The target is a BFN domain-containing protein from Natronorubrum.

Target sequence: MQASIDAVRVAGTPQGPVPVVVLEVADEDDVVPIFIGFNEATSIARGLEAEDIGRPLTHDLLLDVMEELGSRVDRVVVNEIKERSDGRGGTYIADLHVQTPRGETVIDCRPSDSLALAARTNVPIEITEDVFEDGRDESETFEQLEDIRTVTGEM

Starting minibinder sequence: PSRREKLEKVERMLELVDDMERALDNEGKTPMANILDINGYFMEARSAAFQIGLKLPEFPYEPDVSPKEQIGNWKEYLAALRAHLKRVQRRLRQ

Here is the predicted structure of the unmutated complex.
């Protein structure tokens, strides 16, 4: 299923506010929220704005290294590994599809890192049907949450 | 704080754990909405713990997971928190 990054929101948790990236899904009203780390959330937000703030962040450096090695990201696929049979959702993973001089390869990574790369490169973001079925939520739930850019100041 | 004041806070925290478990199991809402609903209960429990100098178990926050798995992580944490609070309660009653 085709997806896009709608927003990076901040949700309250026992350990304080944590970021949630919200994926819009093509031809669907529901969204897919994914809990992520603050560093990765900041990186995603900066990638969406195409902001040049001087020195590259870690994800910028990663893309620079890939380019120097003659490689590029083609697309990202958010998938789920289910280790339980009790109807509990699984752990999200991402398949990073990379074109290399030796051909195409797939690198396993965190969804948050894959989305930070997709935000910078504008490559397609896909989610599996299992991710949508297990992770779909009403868009209204997230409209009341603050955007990460307002919590960390103007970016 | 007095021993009695500490006991009152621990007993209130045990009630808040019950409230959080009930909120996480609300089938009338989505998993993400249920997670958001526990924030008030947990913030009150943290405040009660701080007032009596009690350290809470760390929540093992896991990024890159489904909302359903995060509810499961919460339930495991709340069970550990309840066990911890019951141990504290026993010590304060001696």
């Amino acid at each position: 299923m085709q997806a896009s990054i709608d927003a990076v929101r901040v949700a309250g948790t026992p350990q304080g506010p944590v970021p949630v990236v919200v994926l819009e899904v093509a031809d669907e009203d529901d969204v897919v929220p994914i809990f992520i780390g603050f560093n990765e959330a900041t990186s995603i937000a900066r990638g969406l704005e195409a902001e040049d703030i001087g020195r590259p962040l870690t994800h910028d450096l990663l893309l620079d290294v890939m380019e120097e090695l003659g490689s590029r990201v083609d697309r990202v696929v958010v998938n789920e590994i289910k280790e339980r049979s009790d109807g509990r959702g699984g752990t999200y993973i991402a398949d990073l599809h990379v074109q290399t001089p030796r051909g195409e390869t797939v690198i396993d990574c965190r969804p948050s890192d894959s989305l930070a790369l997709a935000a910078r490169t504008n490559v397609p973001i896909e989610i599996t049907e299992d991710v949508f079925e297990d992770g779909r939520d009403e868009s209204e739930t997230f409209e009341q949450l603050e955007d990460i850019r307002t919590v960390t100041g103007e970016m | 704080p007095s021993r009695r004041e500490k006991l009152e806070k621990v007993e209130r925290m045990l009630e808040l754990v019950d409230d959080m478990e009930r909120a996480l199991d609300n089938e009338g809402k989505t998993p993400m909405a249920n997670i958001l609903d526990i924030n008030g209960y947990f913030m009150e429990a943290r405040s009660a713990a701080f007032q009596i100098g009690l350290k809470l178990p760390e929540f093992p926050y896991e990024p890159d997971v489904s909302p359903k798995e995060q509810i499961g992580n919460w339930k495991e944490y709340l069970a550990a928190l309840r066990a911890h609070l019951k141990r504290v309660q026993r010590r304060l009653r001696q």

All structures and binding changes here are computed predictions, not measurements.

Q: The binder's loop residue Thr30 hydrogen-bonds to target Asp137, which Ala33, in binder helix 2, only grazes. With Thr30 to Ile and Ala33 to Phe, would the binder hold on more firmly?

A: No, it is predicted to hold far less firmly, so the starting sequence remains the working design. The mutant cannot be placed reliably on the target. Losing the threonine hydroxyl or adding a bulky ring could be responsible.

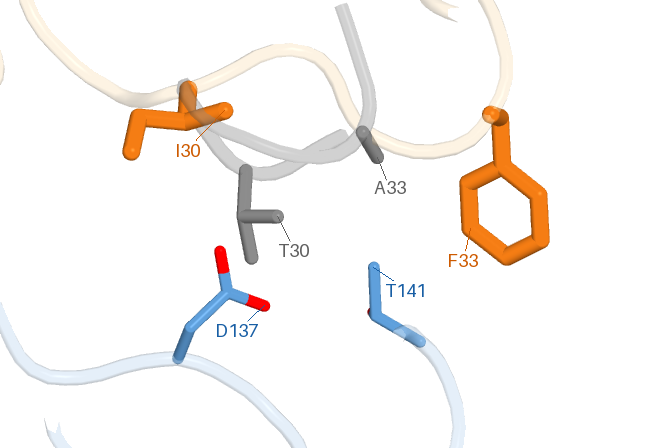
Thr30 to Ile and Ala33 to Phe, overlaid on the earlier pose, with old side chains gray, new ones orange, and target Asp137 and Thr141 blue. The close-ups each come from a single predicted structure, whose polar contacts are dashed; the description keeps to bonds found in a majority of the models.

Q: Binder loop residue Asp64 pairs its backbone with target Phe35 and Tyr92, lies against Arg110 and Pro111, and hydrogen-bonds to Ser112. Gln70, in binder helix 3, rests on target Phe35. Gain, loss or no change from Asp64 to Gln and Gln70 to Met?

A: A predicted gain, and both mutations are kept. The new residues touch the same partners, so contacts alone do not explain it. Nonpolar methionine may suit the aromatic ring better, or glutamine may fit its site more comfortably.

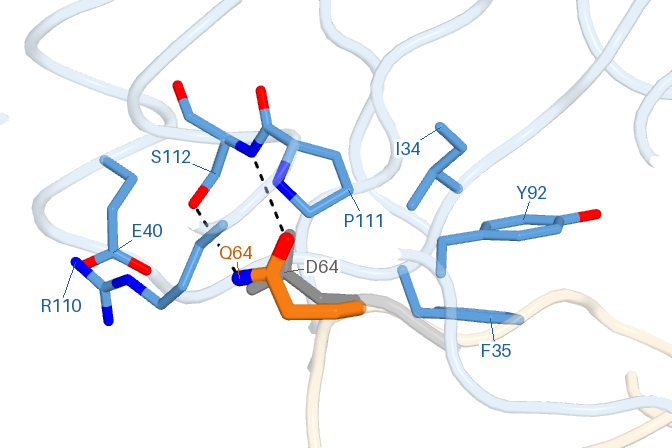
Asp64 to Gln beside target Phe35, Tyr92, Arg110, Pro111 and Ser112.

Q: In binder helix 3, Glu69 brushes target Arg84, Gly89 and Gly90, and Asn73 brushes target Arg88. True or false: Glu69 to Gly with Asn73 to Glu would outperform the working design.

A: True, in the prediction, and both are carried forward. The Gly69 backbone hydrogen-bonds to target Arg84, which also forms salt bridges with binder Glu73 and Glu62. Binder Lys68 gains a hydrogen bond to the backbone of target Asp134. Engaging the arginine probably helps, though neither mutation is tested alone.

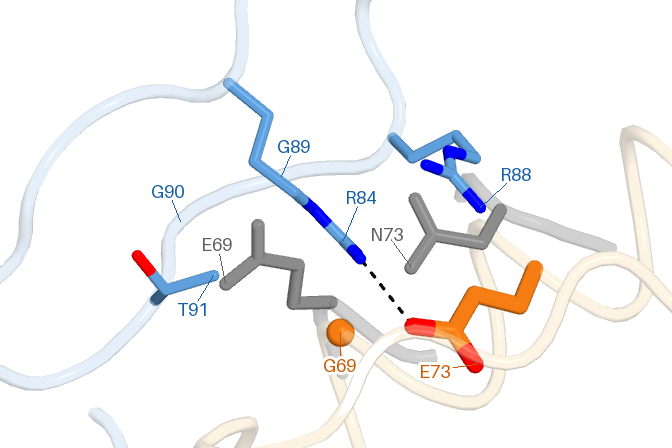
Glu69 to Gly and Asn73 to Glu near target Arg84, Arg88 and Gly90.

Q: Binder loop residue Glu62 now forms salt bridges with target Arg84 and Arg88, while binder Gly69 bonds to Arg84. Would Glu62 to Met and Gly69 to Val strengthen the grip?

A: No, the modelled grip weakens greatly, and both are dropped. Met62 finds no lasting partner, and Val69 touches target Gly90 instead of bonding to Arg84. The lost charge, or a branched side chain where glycine allowed close approach, may be the cause.

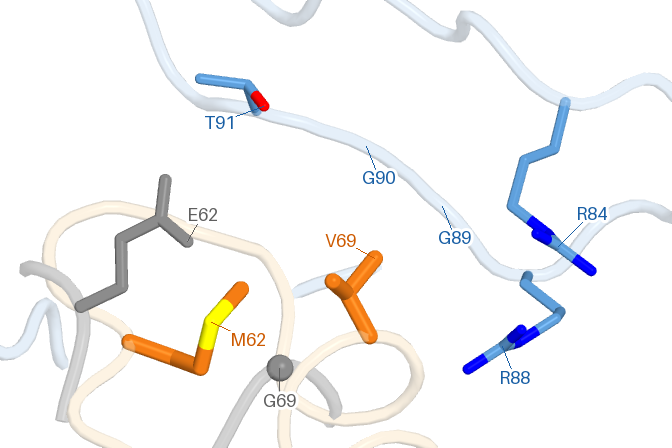
Glu62 to Met and Gly69 to Val near target Arg84, Arg88 and Gly90.

Q: Ile38, in binder helix 2, has no steady target contact. Glu76, in helix 3, forms a salt bridge with target Arg88 but sits near target Asp86. With Ile38 to Ala and Glu76 to Ala, would the binder hold on more firmly?

A: Yes, a firmer hold is predicted, and this becomes the working design. Ala76 still touches Arg88, Ala38 stays off the target, and binder Asn39 settles against target Gly12. Relief of repulsion from Asp86 may outweigh the lost salt bridge, although Ala38 could act indirectly.

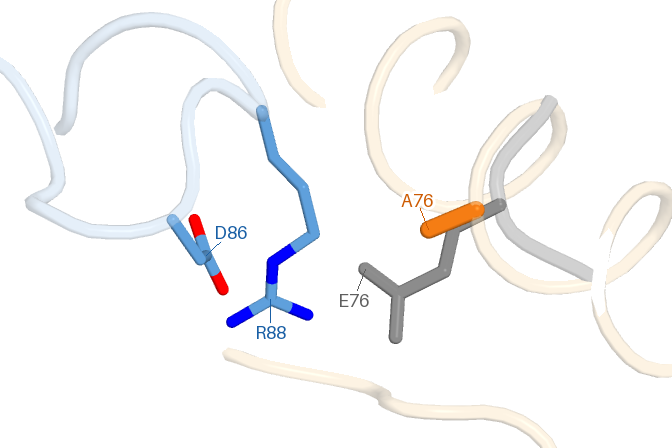
Glu76 to Ala beside target Asp86 and Arg88.

Q: Binder Asn39, in helix 2, touches target Gly12, and binder Met70 lies on target Phe35. Gain, loss or no change from Asn39 to Leu and Met70 to Ala?

A: A predicted loss, so neither is kept. Leu39 reaches target Gly12 and Thr13, and Ala70 still meets Phe35, but binder Leu36 leaves target Leu145. Alanine plausibly covers the ring less well than methionine.

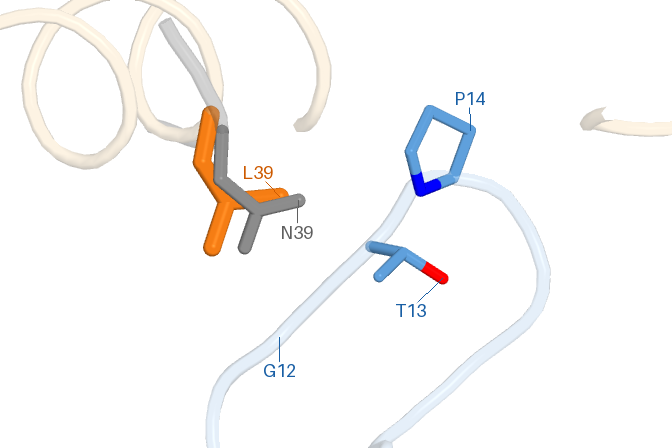
Asn39 to Leu beside target Gly12, Thr13 and Pro14.

Q: Binder Glu62 pairs with target Arg84 and Arg88. Binder Gln64 bonds to target Phe35, Tyr92 and Ser112, alongside Arg110 and Pro111. True or false: Glu62 to Ala with Gln64 to Arg would outperform the working design.

A: False, it is predicted to underperform badly and is discarded. Ala62 loses the salt bridges. Arg64 keeps the backbone pairing and touches target Thr91, but gives up Ser112 and Pro111 and brings positive charge near Arg110. Both mutations seem poorly matched to this arginine-rich surface.

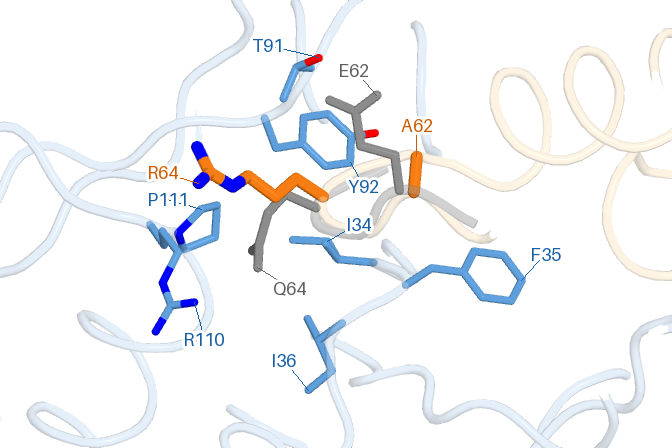
Gln64 to Arg and Glu62 to Ala, with target Phe35, Thr91, Tyr92 and Arg110.

Q: Pro31, in binder helix 2, skims target Asp137, and binder loop residue Glu58 skims target Gln15. Would Pro31 to Lys and Glu58 to Tyr strengthen the grip?

A: No, the computed grip weakens, and the working design stands. Tyr58 leans on Gln15, but Lys31 makes no salt bridge with Asp137. Binder Pro60 and Glu62 lose their bonds to target Arg88, suggesting an unfavorable shift in the loop.

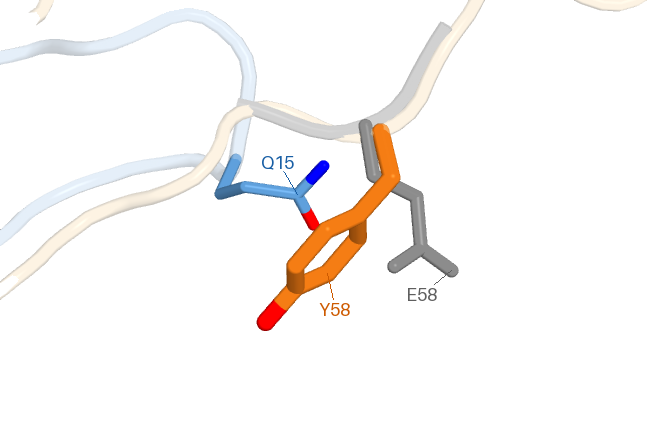
Glu58 to Tyr beside target Gln15.

Q: In the binder's loop, Phe59 covers target Thr13, Pro14 and Gln15, while Ser66 touches target Tyr92 and hydrogen-bonds to Asp134. With Phe59 to Leu and Ser66 to Phe, would the binder hold on more firmly?

A: No, the predicted hold is much weaker, and both are rejected. Leu59 misses Thr13. Phe66 meets target Tyr92 and Gly135 but loses the Asp134 bond, and backbone bonds to target Arg84 and Arg88 disappear. Losing either the ring at 59 or the small hydroxyl side chain at 66 could unsettle the loop.

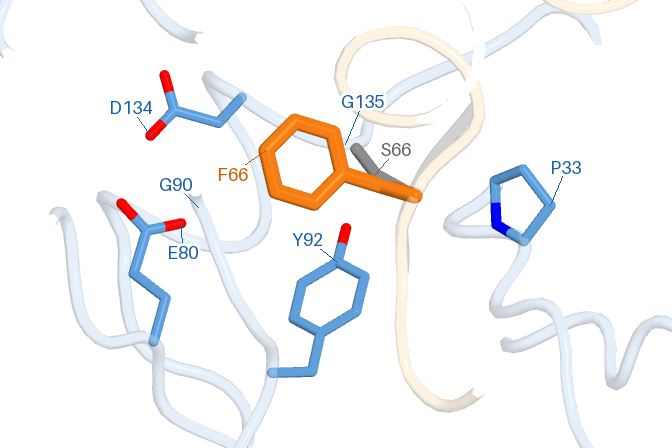
Ser66 to Phe near target Tyr92, Asp134 and Gly135.

Q: Binder Ser66 contacts target Tyr92 and Asp134. Pro67, starting binder helix 3, rests on target Pro33 and Phe35. Gain, loss or no change from Ser66 to Phe and Pro67 to Lys?

A: A large predicted loss, and neither is retained. No dependable binding pose emerges, so the new contacts are unknown. Both mutants carrying Phe66 fare poorly, hinting that this junction needs compact residues.

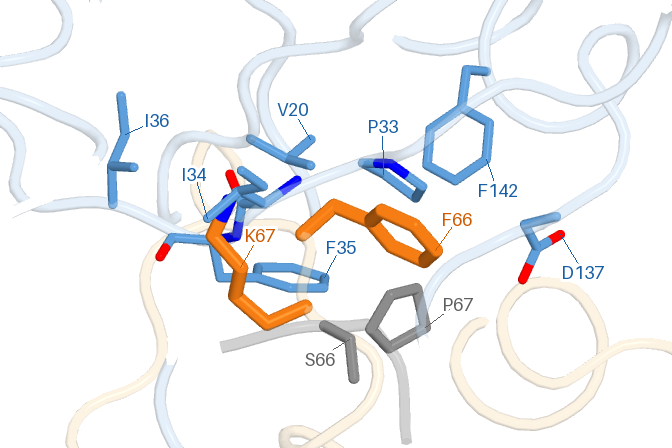
Ser66 to Phe and Pro67 to Lys, overlaid on the earlier pose near target Pro33, Phe35 and Asp137.

Q: Binder Ala33 just reaches target Thr141. Binder Glu73 lies against target Arg84 and Arg88, forming a salt bridge with the former. True or false: Ala33 to Asp with Glu73 to Leu would outperform the working design.

A: False, the two roughly tie in predicted binding, and the working design stays. Asp33 hydrogen-bonds to Thr141 but approaches negatively charged target Glu138. Leu73 has no stable contact, and binder Glu62 also loses its bridge to Arg84. Either those bridges are dispensable or the new bond compensates.

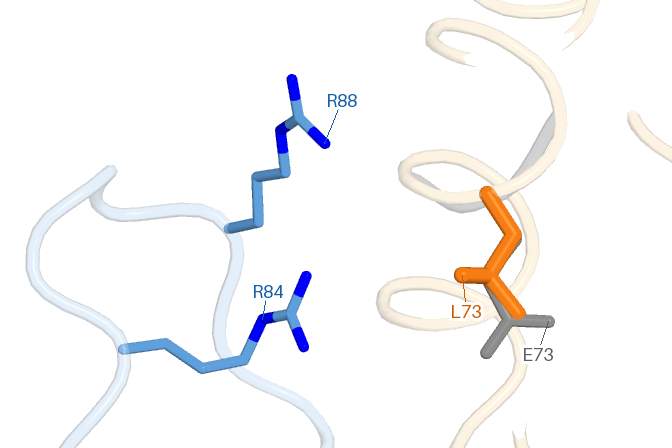
Glu73 to Leu near target Arg84 and Arg88.

Q: Phe42, in binder helix 2, sits on target Pro14, and binder Phe59 spans target Thr13 through Gln15. Would Phe42 to Tyr and Phe59 to Gly strengthen the grip?

A: No, the expected grip weakens sharply, and the mutant is set aside. Tyr42 keeps Pro14, whereas Gly59 only grazes Gln15. Removing the ring and loosening the loop at 59 is the likelier cause.

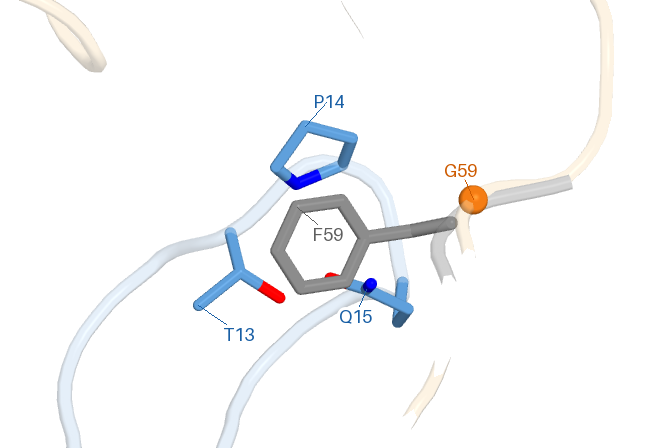
Phe59 to Gly beside target Thr13, Pro14 and Gln15.

Q: Binder Phe59 covers that same target loop, and binder Gln64 hydrogen-bonds to target Ser112 beside Arg110 and Pro111. With Phe59 to Asn and Gln64 to Leu, would the binder hold on more firmly?

A: No, far less firmly by prediction, so both are dropped. Asn59 touches only target Gln15. Leu64 preserves the backbone pairing and packing but loses the Ser112 bonds. These sites appear to prefer the reverse chemistry: a large nonpolar group at 59 and a polar one at 64.

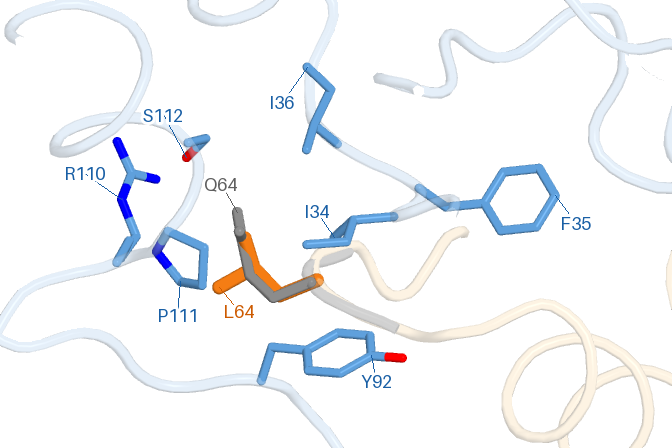
Gln64 to Leu near target Phe35, Tyr92, Arg110 and Ser112.

Q: Binder Asn39 touches target Gly12, and binder Ala76 touches target Arg88. Gain, loss or no change from Asn39 to Leu and Ala76 to Tyr?

A: Essentially no predicted change, and neither is adopted. Leu39 adds target Thr13 and Tyr76 lies against Arg88, while binder Leu36 again leaves target Leu145. Unless the mutations offset each other, Leu39 is tolerated, which points to Met70 to Ala in the earlier loss.

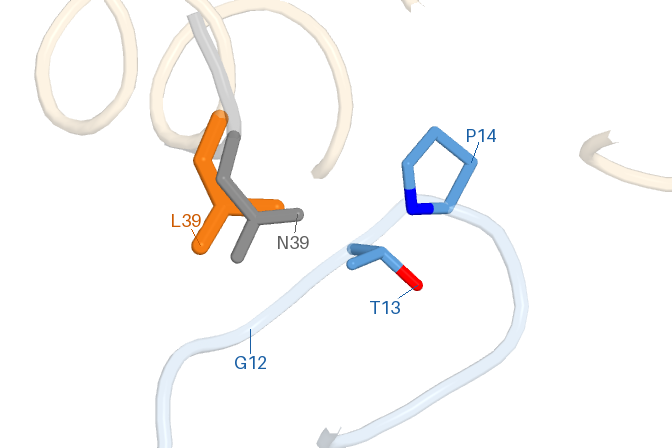
Asn39 to Leu with target Gly12, Thr13 and Pro14.

Q: Binder Asn39 meets target Gly12, and binder Pro67 nestles against target Pro33 and Phe35. True or false: Asn39 to Leu with Pro67 to Phe would outperform the working design.

A: False, predicted binding falls steeply, and neither is kept. Leu39 again adds target Thr13. Phe67 keeps Pro33 but trades Phe35 for target Asp137. Binder Thr30 loses its bond to Asp137, and binder Met32 leaves Phe35. Since Leu39 seems tolerated, the new ring probably displaces its neighbors.

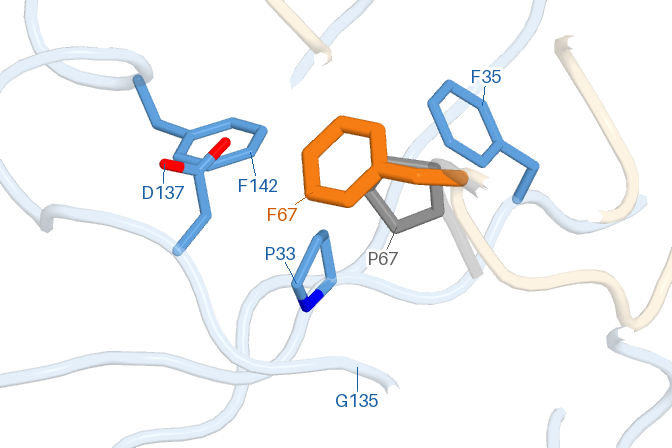
Pro67 to Phe near target Pro33, Phe35 and Asp137.

The best design, predicted to bind far better than the start, carries Ile38 to Ala, Asp64 to Gln, Glu69 to Gly, Gln70 to Met, Asn73 to Glu and Glu76 to Ala.

Final sequence: PSRREKLEKVERMLELVDDMERALDNEGKTPMANILDANGYFMEARSAAFQIGLKLPEFPYEPQVSPKGMIGEWKAYLAALRAHLKRVQRRLRQ

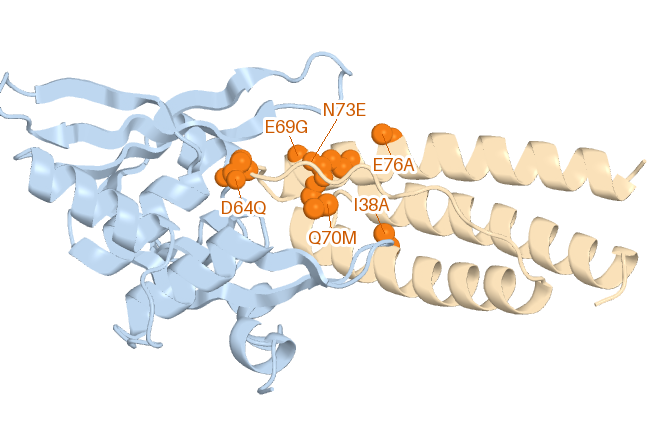
The final complex, with the target pale blue, the binder pale orange and the changed side chains as orange spheres.

The predictions favor a binder loop that pairs its backbone with target Phe35 and Tyr92, with a neutral polar side chain at binder position 64 reaching target Ser112. They favor nonpolar cover for Phe35 from binder Met32, Pro67 and Met70, an aromatic ring at 59 over target Thr13 through Gln15, and small hydroxyl residues at 30 and 66 facing target Asp137 and Asp134.

Near target Arg84, Asp86 and Arg88, the preferred binder has glutamate at 62, glycine at 69 and an uncharged residue at 76. Positions 39 and 73 look more forgiving. The predictions discourage bulk at 66 and 67, positive charge at 64, and smaller side chains at 59 or 70. Because the mutations come in pairs, each single-position preference remains an inference.